Mutating a minibinder against an Actinomadura DUF5666 domain-containing protein

A tryptophan on a target strand lay in the middle of the starting site, touched by both a helix and a strand of the 93-residue binder. The target was a DUF5666 domain-containing protein from Actinomadura, possibly a single domain of it. Nothing was measured in a lab; every structure and every effect was a computed prediction.

Target sequence: MKRKDGFHLATWQRGKITAVSATGVTVRSDDGVSWTWTSDGKTRVRKNGEKSSLKGLASGDQVLVAGERSGGTRTARLIRVPKHR

Starting binder sequence: DYYEEFYDLMAELIDTFDDYSDEDKEKLKELLRLLIENPVSYYAKSEEEARELARKYAESAPYGGSIFINEGNLFLTIIFIPGEPPQIIMSLN

Predicted starting complex, target first:
């Protein structure tokens, strides 16, 4: 295995938010895969190009999420709702 | 397109890696760009073979696969798994 220091298991998802909670979001991609992402104080949320928070997110929002995986937990670092078309 | 959106997102994620130097972050971004532009296996025997494999992967993108690049002590892997979004594994050795 790689050294613990410097190891990042990066992961990402493009999809639609199906649930929002105080601690994260669940996103379903077009292929039907659903992942629940845990949010914390380091998670940056942007909606329509502006700084936001989990409270600014809603079911049905199309999103890009990127973060890191450890064991079975996906921790979001970036959540972006692109500008509406 | 899809790959530019992916690159932009992953490059921003790399910037959040506080345990990496600025030099290593930039090296990871360069490796990521190379992988996207030439999605080839670490095991190609030549640049010509690597470019040909990249073209073949682009034609068969619906299949699963993985792309590995090592540059000194940096390790970058992109994993494409059918039925799942793509994943990236990045590390220092």
């Amino acid at each position: 295995m790689k050294r613990k220091d410097g190891f990042h298991l990066a992961t990402w998802q493009r999809g639609k938010i199906t649930a929002v909670s105080a601690t994260g979001v669940t996103v379903r991609s077009d292929d039907g895969v659903s992942w629940t992402w845990t949010s914390d104080g380091k998670t940056r949320v942007r909606k329509n190009g502006e700084k936001s928070s989990l409270k600014g997110l809603a079911s049905g929002d199309q999103v890009l999420v990127a973060g890191e995986r450890s064991g079975g937990t996906r921790t979001a670092r970036l959540i972006r709702v692109p500008k509406h078309r | 397109d899809y790959y530019e959106e992916f690159y932009d997102l992953m490059a921003e994620l790399i910037d959040t890696f506080d345990d990496y130097s600025d030099e290593d972050k930039e090296k990871l971004k360069e490796l990521l760009r190379l992988l996207i532009e030439n999605p080839v296996s670490y095991y190609a025997k030549s640049e010509e073979e690597a470019r040909e494999l990249a073209r073949k992967y682009a034609e068969s993108a619906p299949y699963g696969g993985s792309i590995f690049i090592n540059e000194g002590n940096l390790f970058l892997t992109i994993i494409f798994i059918p039925g799942e979004p793509p994943q990236i594994i990045m590390s220092l050795n």

Binder Phe6, Leu9 and Met10, in helix 1, gathered around target Trp12, while binder Glu5 and Glu12 formed salt bridges with target Arg14 and Arg80. Binder strand 4 made backbone hydrogen bonds to target His8 and Ala10. All mutations were made in the binder, each on the parent sequence, meaning the best design up to that point.

Design 1, E84L+P85L, left predicted affinity about the same. In the loop before binder strand 4, Pro85 had rested on target Trp35, and Glu84 had grazed target Asp31 and Trp35. The pose shifted and neither leucine found a steady partner, so the added hydrophobic surface apparently went unused.

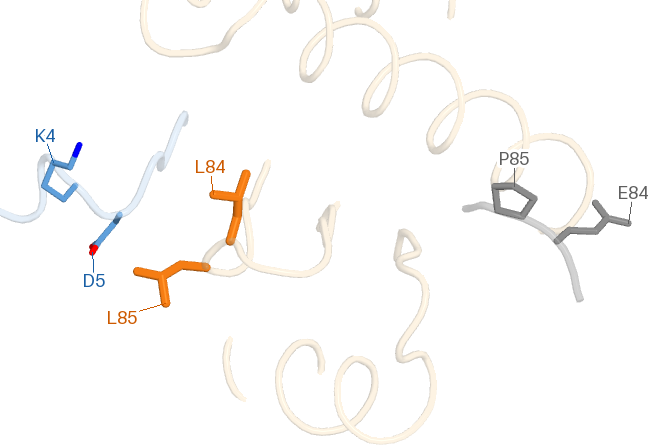
E84L+P85L near target Lys4 and Asp5, with the old binder laid onto the new pose, old side chains gray, new ones orange and target residues blue. Here and below, any dashes link polar atoms that lie close in one sampled model; a bond that most other predictions lack is treated as absent in the text.

Design 2, D19Q, was predicted to be harmful. Binder Asp19, in the loop after helix 1, had hydrogen-bonded to target His8 and the backbone of target Gly6. With glutamine, the binder could not be placed reliably. The longer, neutral side chain may have been unable to reproduce those bonds.

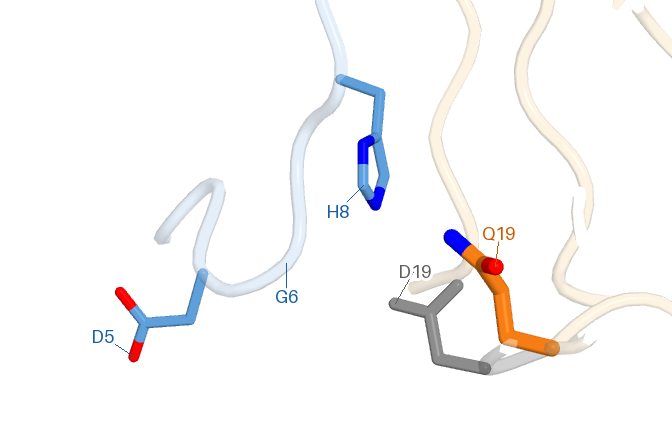
D19Q with target Asp5, Gly6 and His8.

With P85W, design 3 was expected to bind about as well as the parent sequence. The pose moved, and the new tryptophan made no lasting contact in place of the proline's packing against target Trp35. As in design 1, that contact seemed dispensable, and the starting sequence was retained.

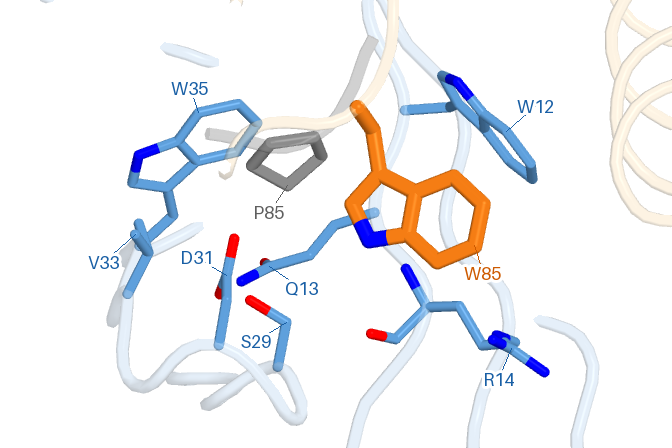
P85W with target residues including Trp12, Asp31 and Trp35.

Design 4 combined P86A+Q87F in strand 4, and the modelled interaction got stronger. Binder Pro86 had packed against and hydrogen-bonded to target Trp12, while binder Gln87 had only brushed the target. In a shifted pose, binder Ala86 touched target Phe7, binder Phe87 lay against target His8 and Ala10, and binder Ala86 and Ile88 both paired with the backbone of His8. Binder Tyr20 let go of target Gly6. Alanine supplies the backbone NH that proline lacks, and phenylalanine can cover a strand's face, so either might have contributed. This became the parent sequence.

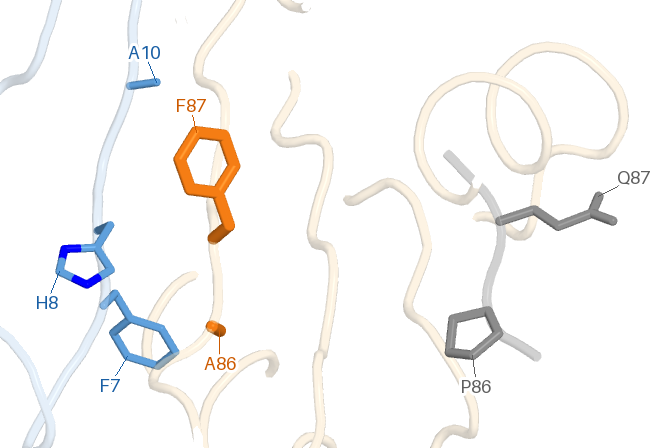
P86A+Q87F with target Phe7, His8 and Ala10, the old binder laid onto the new pose.

Design 5 introduced L9W, and predicted affinity decreased. Binder Leu9 had fitted among target Trp12, Ala66 and Leu78. The tryptophan reached target Leu64, Val65 and Arg80 but no longer touched Trp12, and binder Phe6 and Met10 lost Trp12 too. The bulky ring probably pushed helix 1 off its seat.

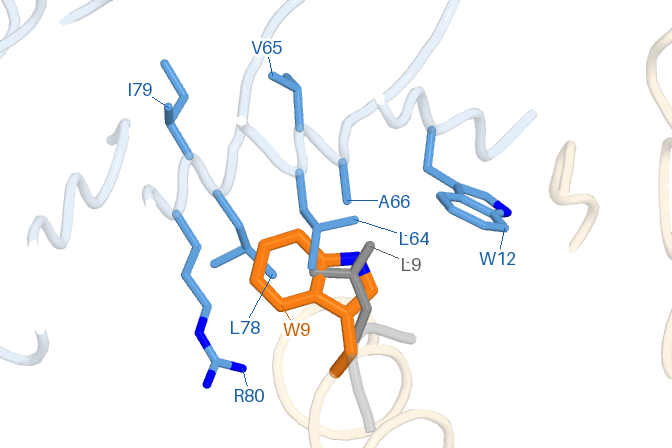
L9W among target residues including Trp12, Leu64, Ala66 and Leu78.

Design 6, M10E+R55W, was expected to be a much weaker binder. Binder Met10 had leaned on target Trp12, whereas Arg55, in binder helix 3, had no steady partner. No trustworthy pose emerged. Placing a carboxylate in the hydrophobic cluster was a plausible cause, although the two mutations were not separated.

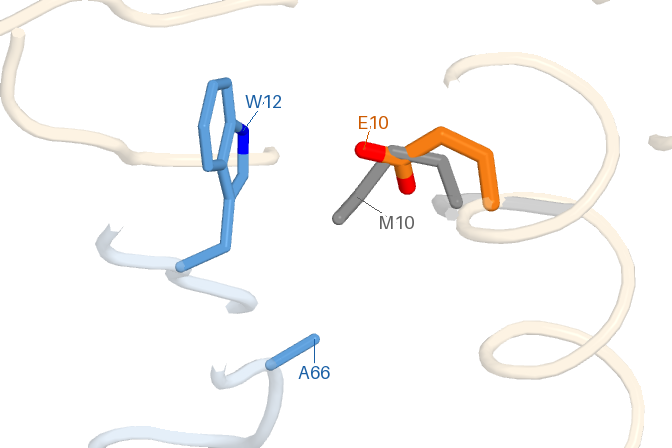
M10E with target Trp12 and Ala66.

In design 7, F17N made the modelled interaction far weaker. Binder Phe17, just beyond helix 1, had lain against target Glu68, and with asparagine the complex had no dependable arrangement. A small polar amide presumably could not replace the ring's broad packing surface.

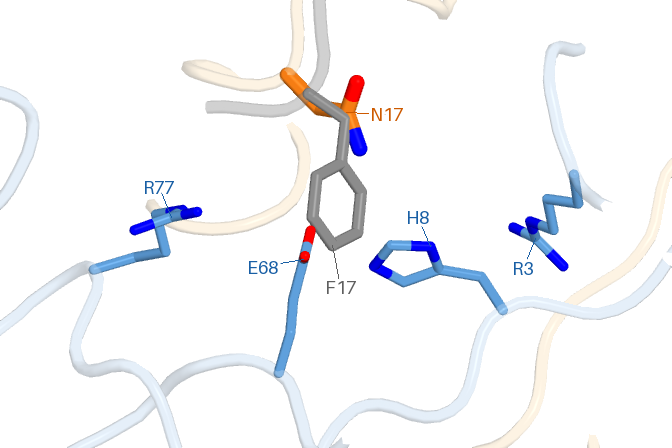
F17N with target Arg3, His8, Glu68 and Arg77.

Design 8, Y20V+E47K, was predicted to be harmful. Binder Tyr20 had packed against target His8 from its loop, a distance valine could hardly span. In binder helix 3, Glu47 had formed a salt bridge with target Arg69, which lysine could not make. The pose shifted, and binder Ala86 lost its backbone pairing with His8. Either mutation could have been responsible.

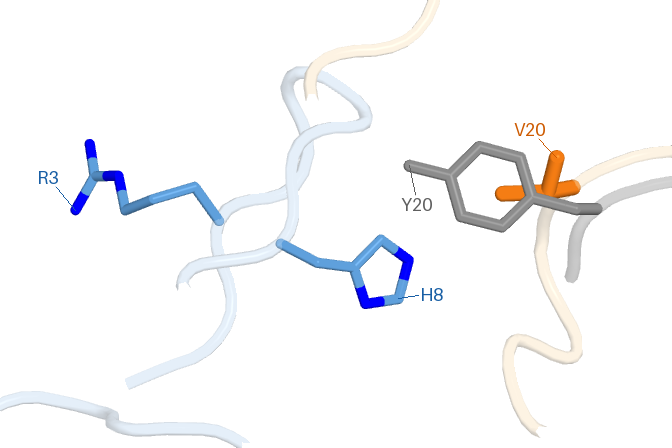
Y20V with target Arg3 and His8.

Design 9 carried D19S+Y20R and was expected to be a weaker binder. Binder Ser19 only skimmed target His8, much as the aspartate did in this parent sequence. Binder Arg20 exchanged the tyrosine's packing on His8 for a hydrogen bond to the backbone of target Gly6. Together with design 8, this suggested that a ring suited position 20, though neither design changed it alone.

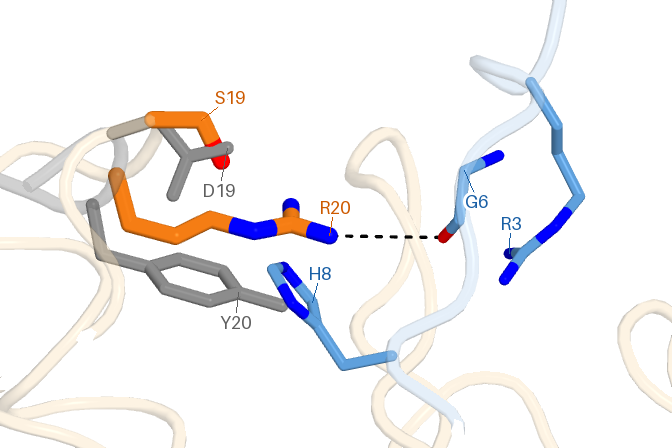
D19S+Y20R with target Arg3, Gly6 and His8.

With L13F+R55K in design 10, predicted affinity fell. In helix 1, binder Phe13 kept the leucine's contacts with target Ala66, Gly67 and Arg77 and added target Ala10 and Glu68, while binder Lys55 newly reached target Phe7. However, binder Phe17 lost Glu68, and binder Ala86 lost its pairing with target His8. The larger ring may have displaced its neighbor, but the lysine's share was unknown.

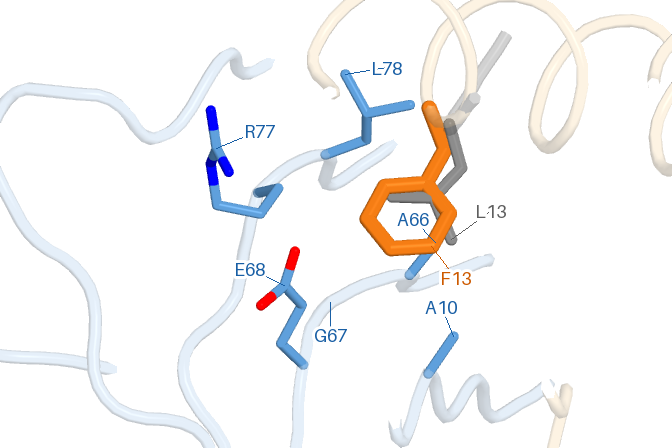
L13F with target Ala10, Ala66, Gly67, Glu68, Arg77 and Leu78.

Design 11, G64V, weakened the modelled interaction. This binder loop position had no steady target contact before or after. The pose nevertheless moved, bringing binder Glu47 to target Leu9 and Gly71 and breaking the pairing of binder Ala86 with target His8. Glycine allows backbone angles that valine resists, so the effect may have passed through the loop's shape.

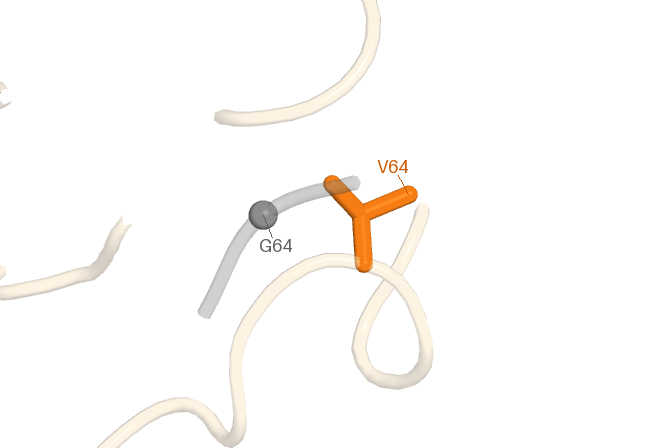
G64V, with no target residue close enough to draw.

Design 12, Y63E, was expected to be a much stronger binder. Neither residue at this loop position held any steady contact with the target. Elsewhere, binder Leu9 gained target Leu64, and binder Pro85 moved from target Gly6 to Phe7. Target Arg69 lost both its salt bridge with binder Glu47 and its unfavorable closeness to binder Arg51. Extra negative charge may have suited this arginine- and lysine-rich target, but the contacts did not clearly explain so large a gain. Y63E joined P86A+Q87F in the parent sequence.

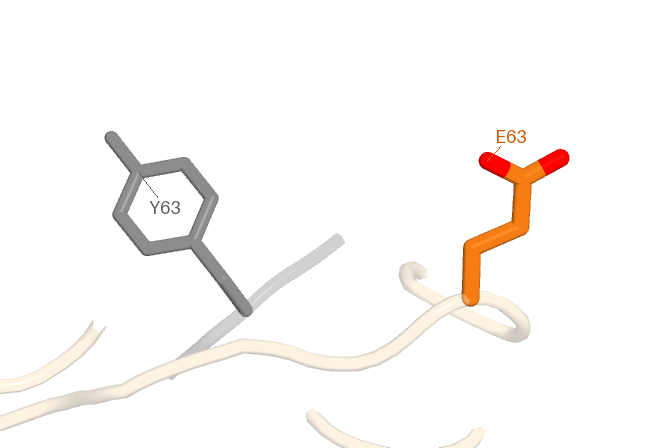
Y63E, with the old binder laid onto the new pose and no target residue near enough to draw.

In design 13, E5D was predicted to be harmless, with no clear benefit. Binder Asp5 preserved the glutamate's salt bridge with target Arg14 and its packing against target Leu64, although binder Thr16 stopped packing on target Arg77. Charge seemed to matter more than length at this helix position. The parent sequence kept Glu5.

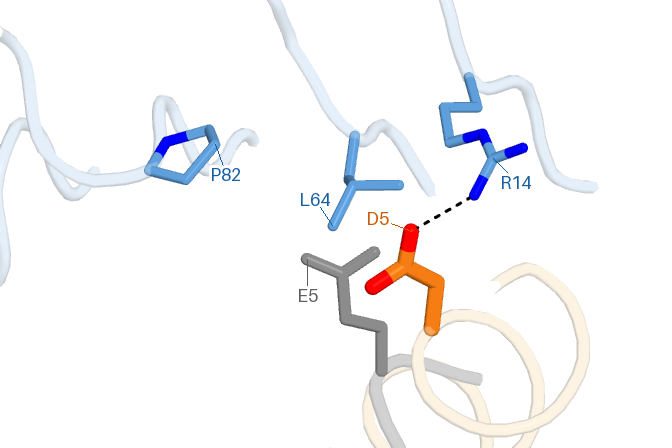
E5D with target Arg14, Leu64 and Pro82.

Design 14 put A86S+L92R into strand 4, and predicted affinity decreased sharply. Binder Ser86 kept the backbone pairing with target Gly6 and His8. Binder Arg92 retained the leucine's contact with target Trp35, and added a salt bridge to target Asp31, packing on target Gln13 and Val33, and backbone bonds to target Trp12 and Arg14. Binder Thr16 lost its packing on target Arg77, but that had been tolerated in design 13. The richer contacts left the result unexplained.

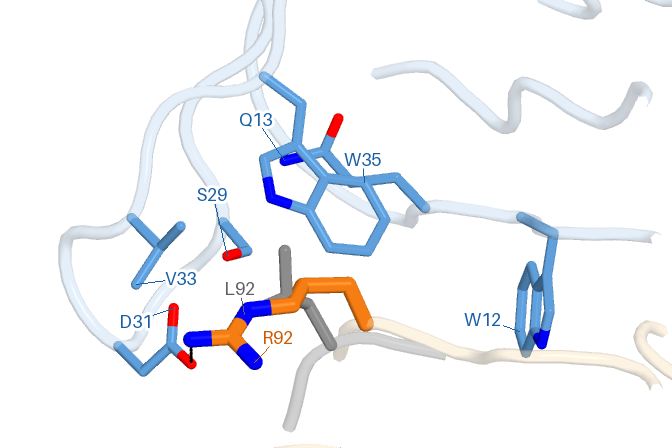
L92R with target residues including Trp12, Asp31 and Trp35, the old binder laid onto the new pose.

For design 15, E12F+F17A, the modelled interaction got weaker. Binder Phe12 lay against target Arg44, Arg77 and Leu78 but gave up the glutamate's salt bridge to target Arg80. Binder Phe17 had covered target His8, Glu68 and Arg77, whereas alanine scarcely reached His8. Binder Thr16 also lost its hydrogen bonds and packing with Arg77. Removing the ring at position 17 echoed design 7, though the lost salt bridge could also have mattered.

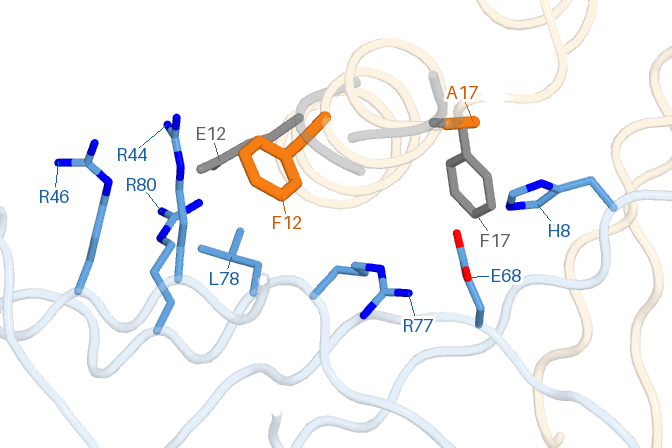
E12F+F17A with target residues including His8, Arg44, Glu68, Arg77 and Arg80.

Design 16, A58W, was predicted to be very harmful. Binder Ala58, in helix 3, had no stable target contact, and tryptophan merely grazed target Asp5. Helix 1 meanwhile lost the contacts of binder Leu9 with target Leu64 and binder Leu13 with target Ala66, plus the backbone hydrogen bond from binder Thr16 to target Arg77. The added bulk may have disturbed the binder's own packing.

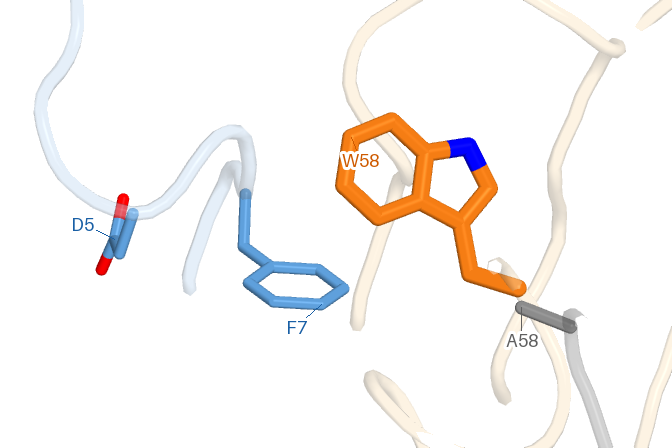
A58W with target Asp5 and Phe7, the old binder laid onto the new pose.

With A58R+P85R, design 17 was expected to be a far weaker binder. Binder Arg58 found no steady partner. Binder Pro85 had rested on target Lys4 and Phe7, but in a shifted pose its replacement lay against target Gln13, Val33 and Trp35 and formed a salt bridge with target Asp31. Helix 1 lost contacts with target Trp12, Ala66 and Arg77. A large residue at binder position 58 may again have been disruptive, though the relocated loop offered another explanation.

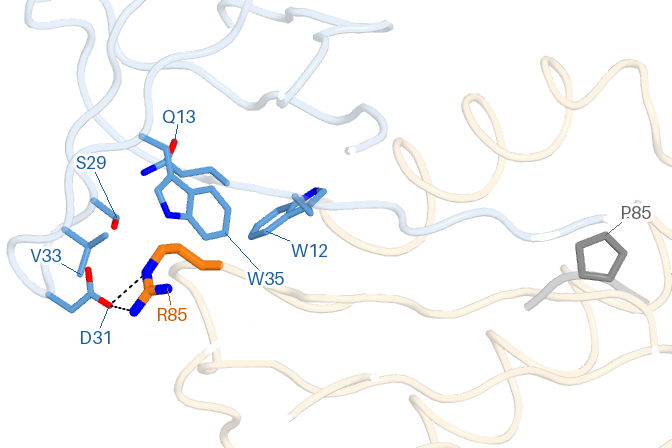
P85R with target residues including Gln13, Asp31, Val33 and Trp35, the old binder laid onto the new pose.

The best overall was design 12, carrying Y63E+P86A+Q87F. Its interface was modelled with confidence, and it was predicted to bind far more strongly than the starting design.

Final binder sequence: DYYEEFYDLMAELIDTFDDYSDEDKEKLKELLRLLIENPVSYYAKSEEEARELARKYAESAPEGGSIFINEGNLFLTIIFIPGEPAFIIMSLN

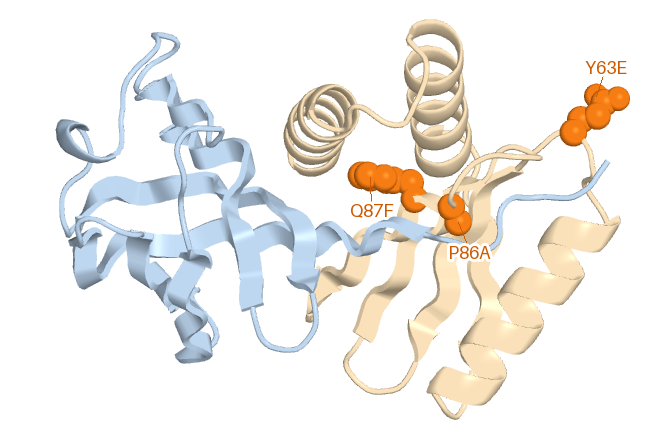
The whole final complex, with the target pale blue, the binder pale orange and the side chains of Y63E+P86A+Q87F as orange spheres.

The predictions favored a binder that held this target with both a strand and a helix. On the strand, binder Ala86, Ile88 and Met90 paired with the target backbone along Gly6, His8 and Ala10, while binder Phe87 covered His8 and Ala10 and binder Leu92 met target Trp35. A free backbone NH at position 86 and an aromatic ring at 87 were favored as a pair. On the helix, the preferred arrangement put hydrophobic binder Tyr2, Phe6, Leu9 and Met10 around target Trp12, with leucine-sized residues at 9 and 13. Acids at binder positions 5 and 12 faced target Arg14 and Arg80, and either aspartate or glutamate served at 5. Further along, binder Thr16 hydrogen-bonded to target Arg77, and rings at binder positions 17 and 20 joined an aspartate at 19 around target His8.

Away from the interface, the predictions favored alanine at binder position 58, glutamate at 63 and glycine at 64. They argued against tryptophan at 9, bulk at 58 and removing the ring at 17. Less certainly, because these came in paired mutations, they also argued against charge at 10, a ring at 13 and new arginines or lysines at 20, 47, 85 or 92. Extra contacts did not in themselves raise predicted affinity, particularly when the helix packing or strand pairing loosened in exchange.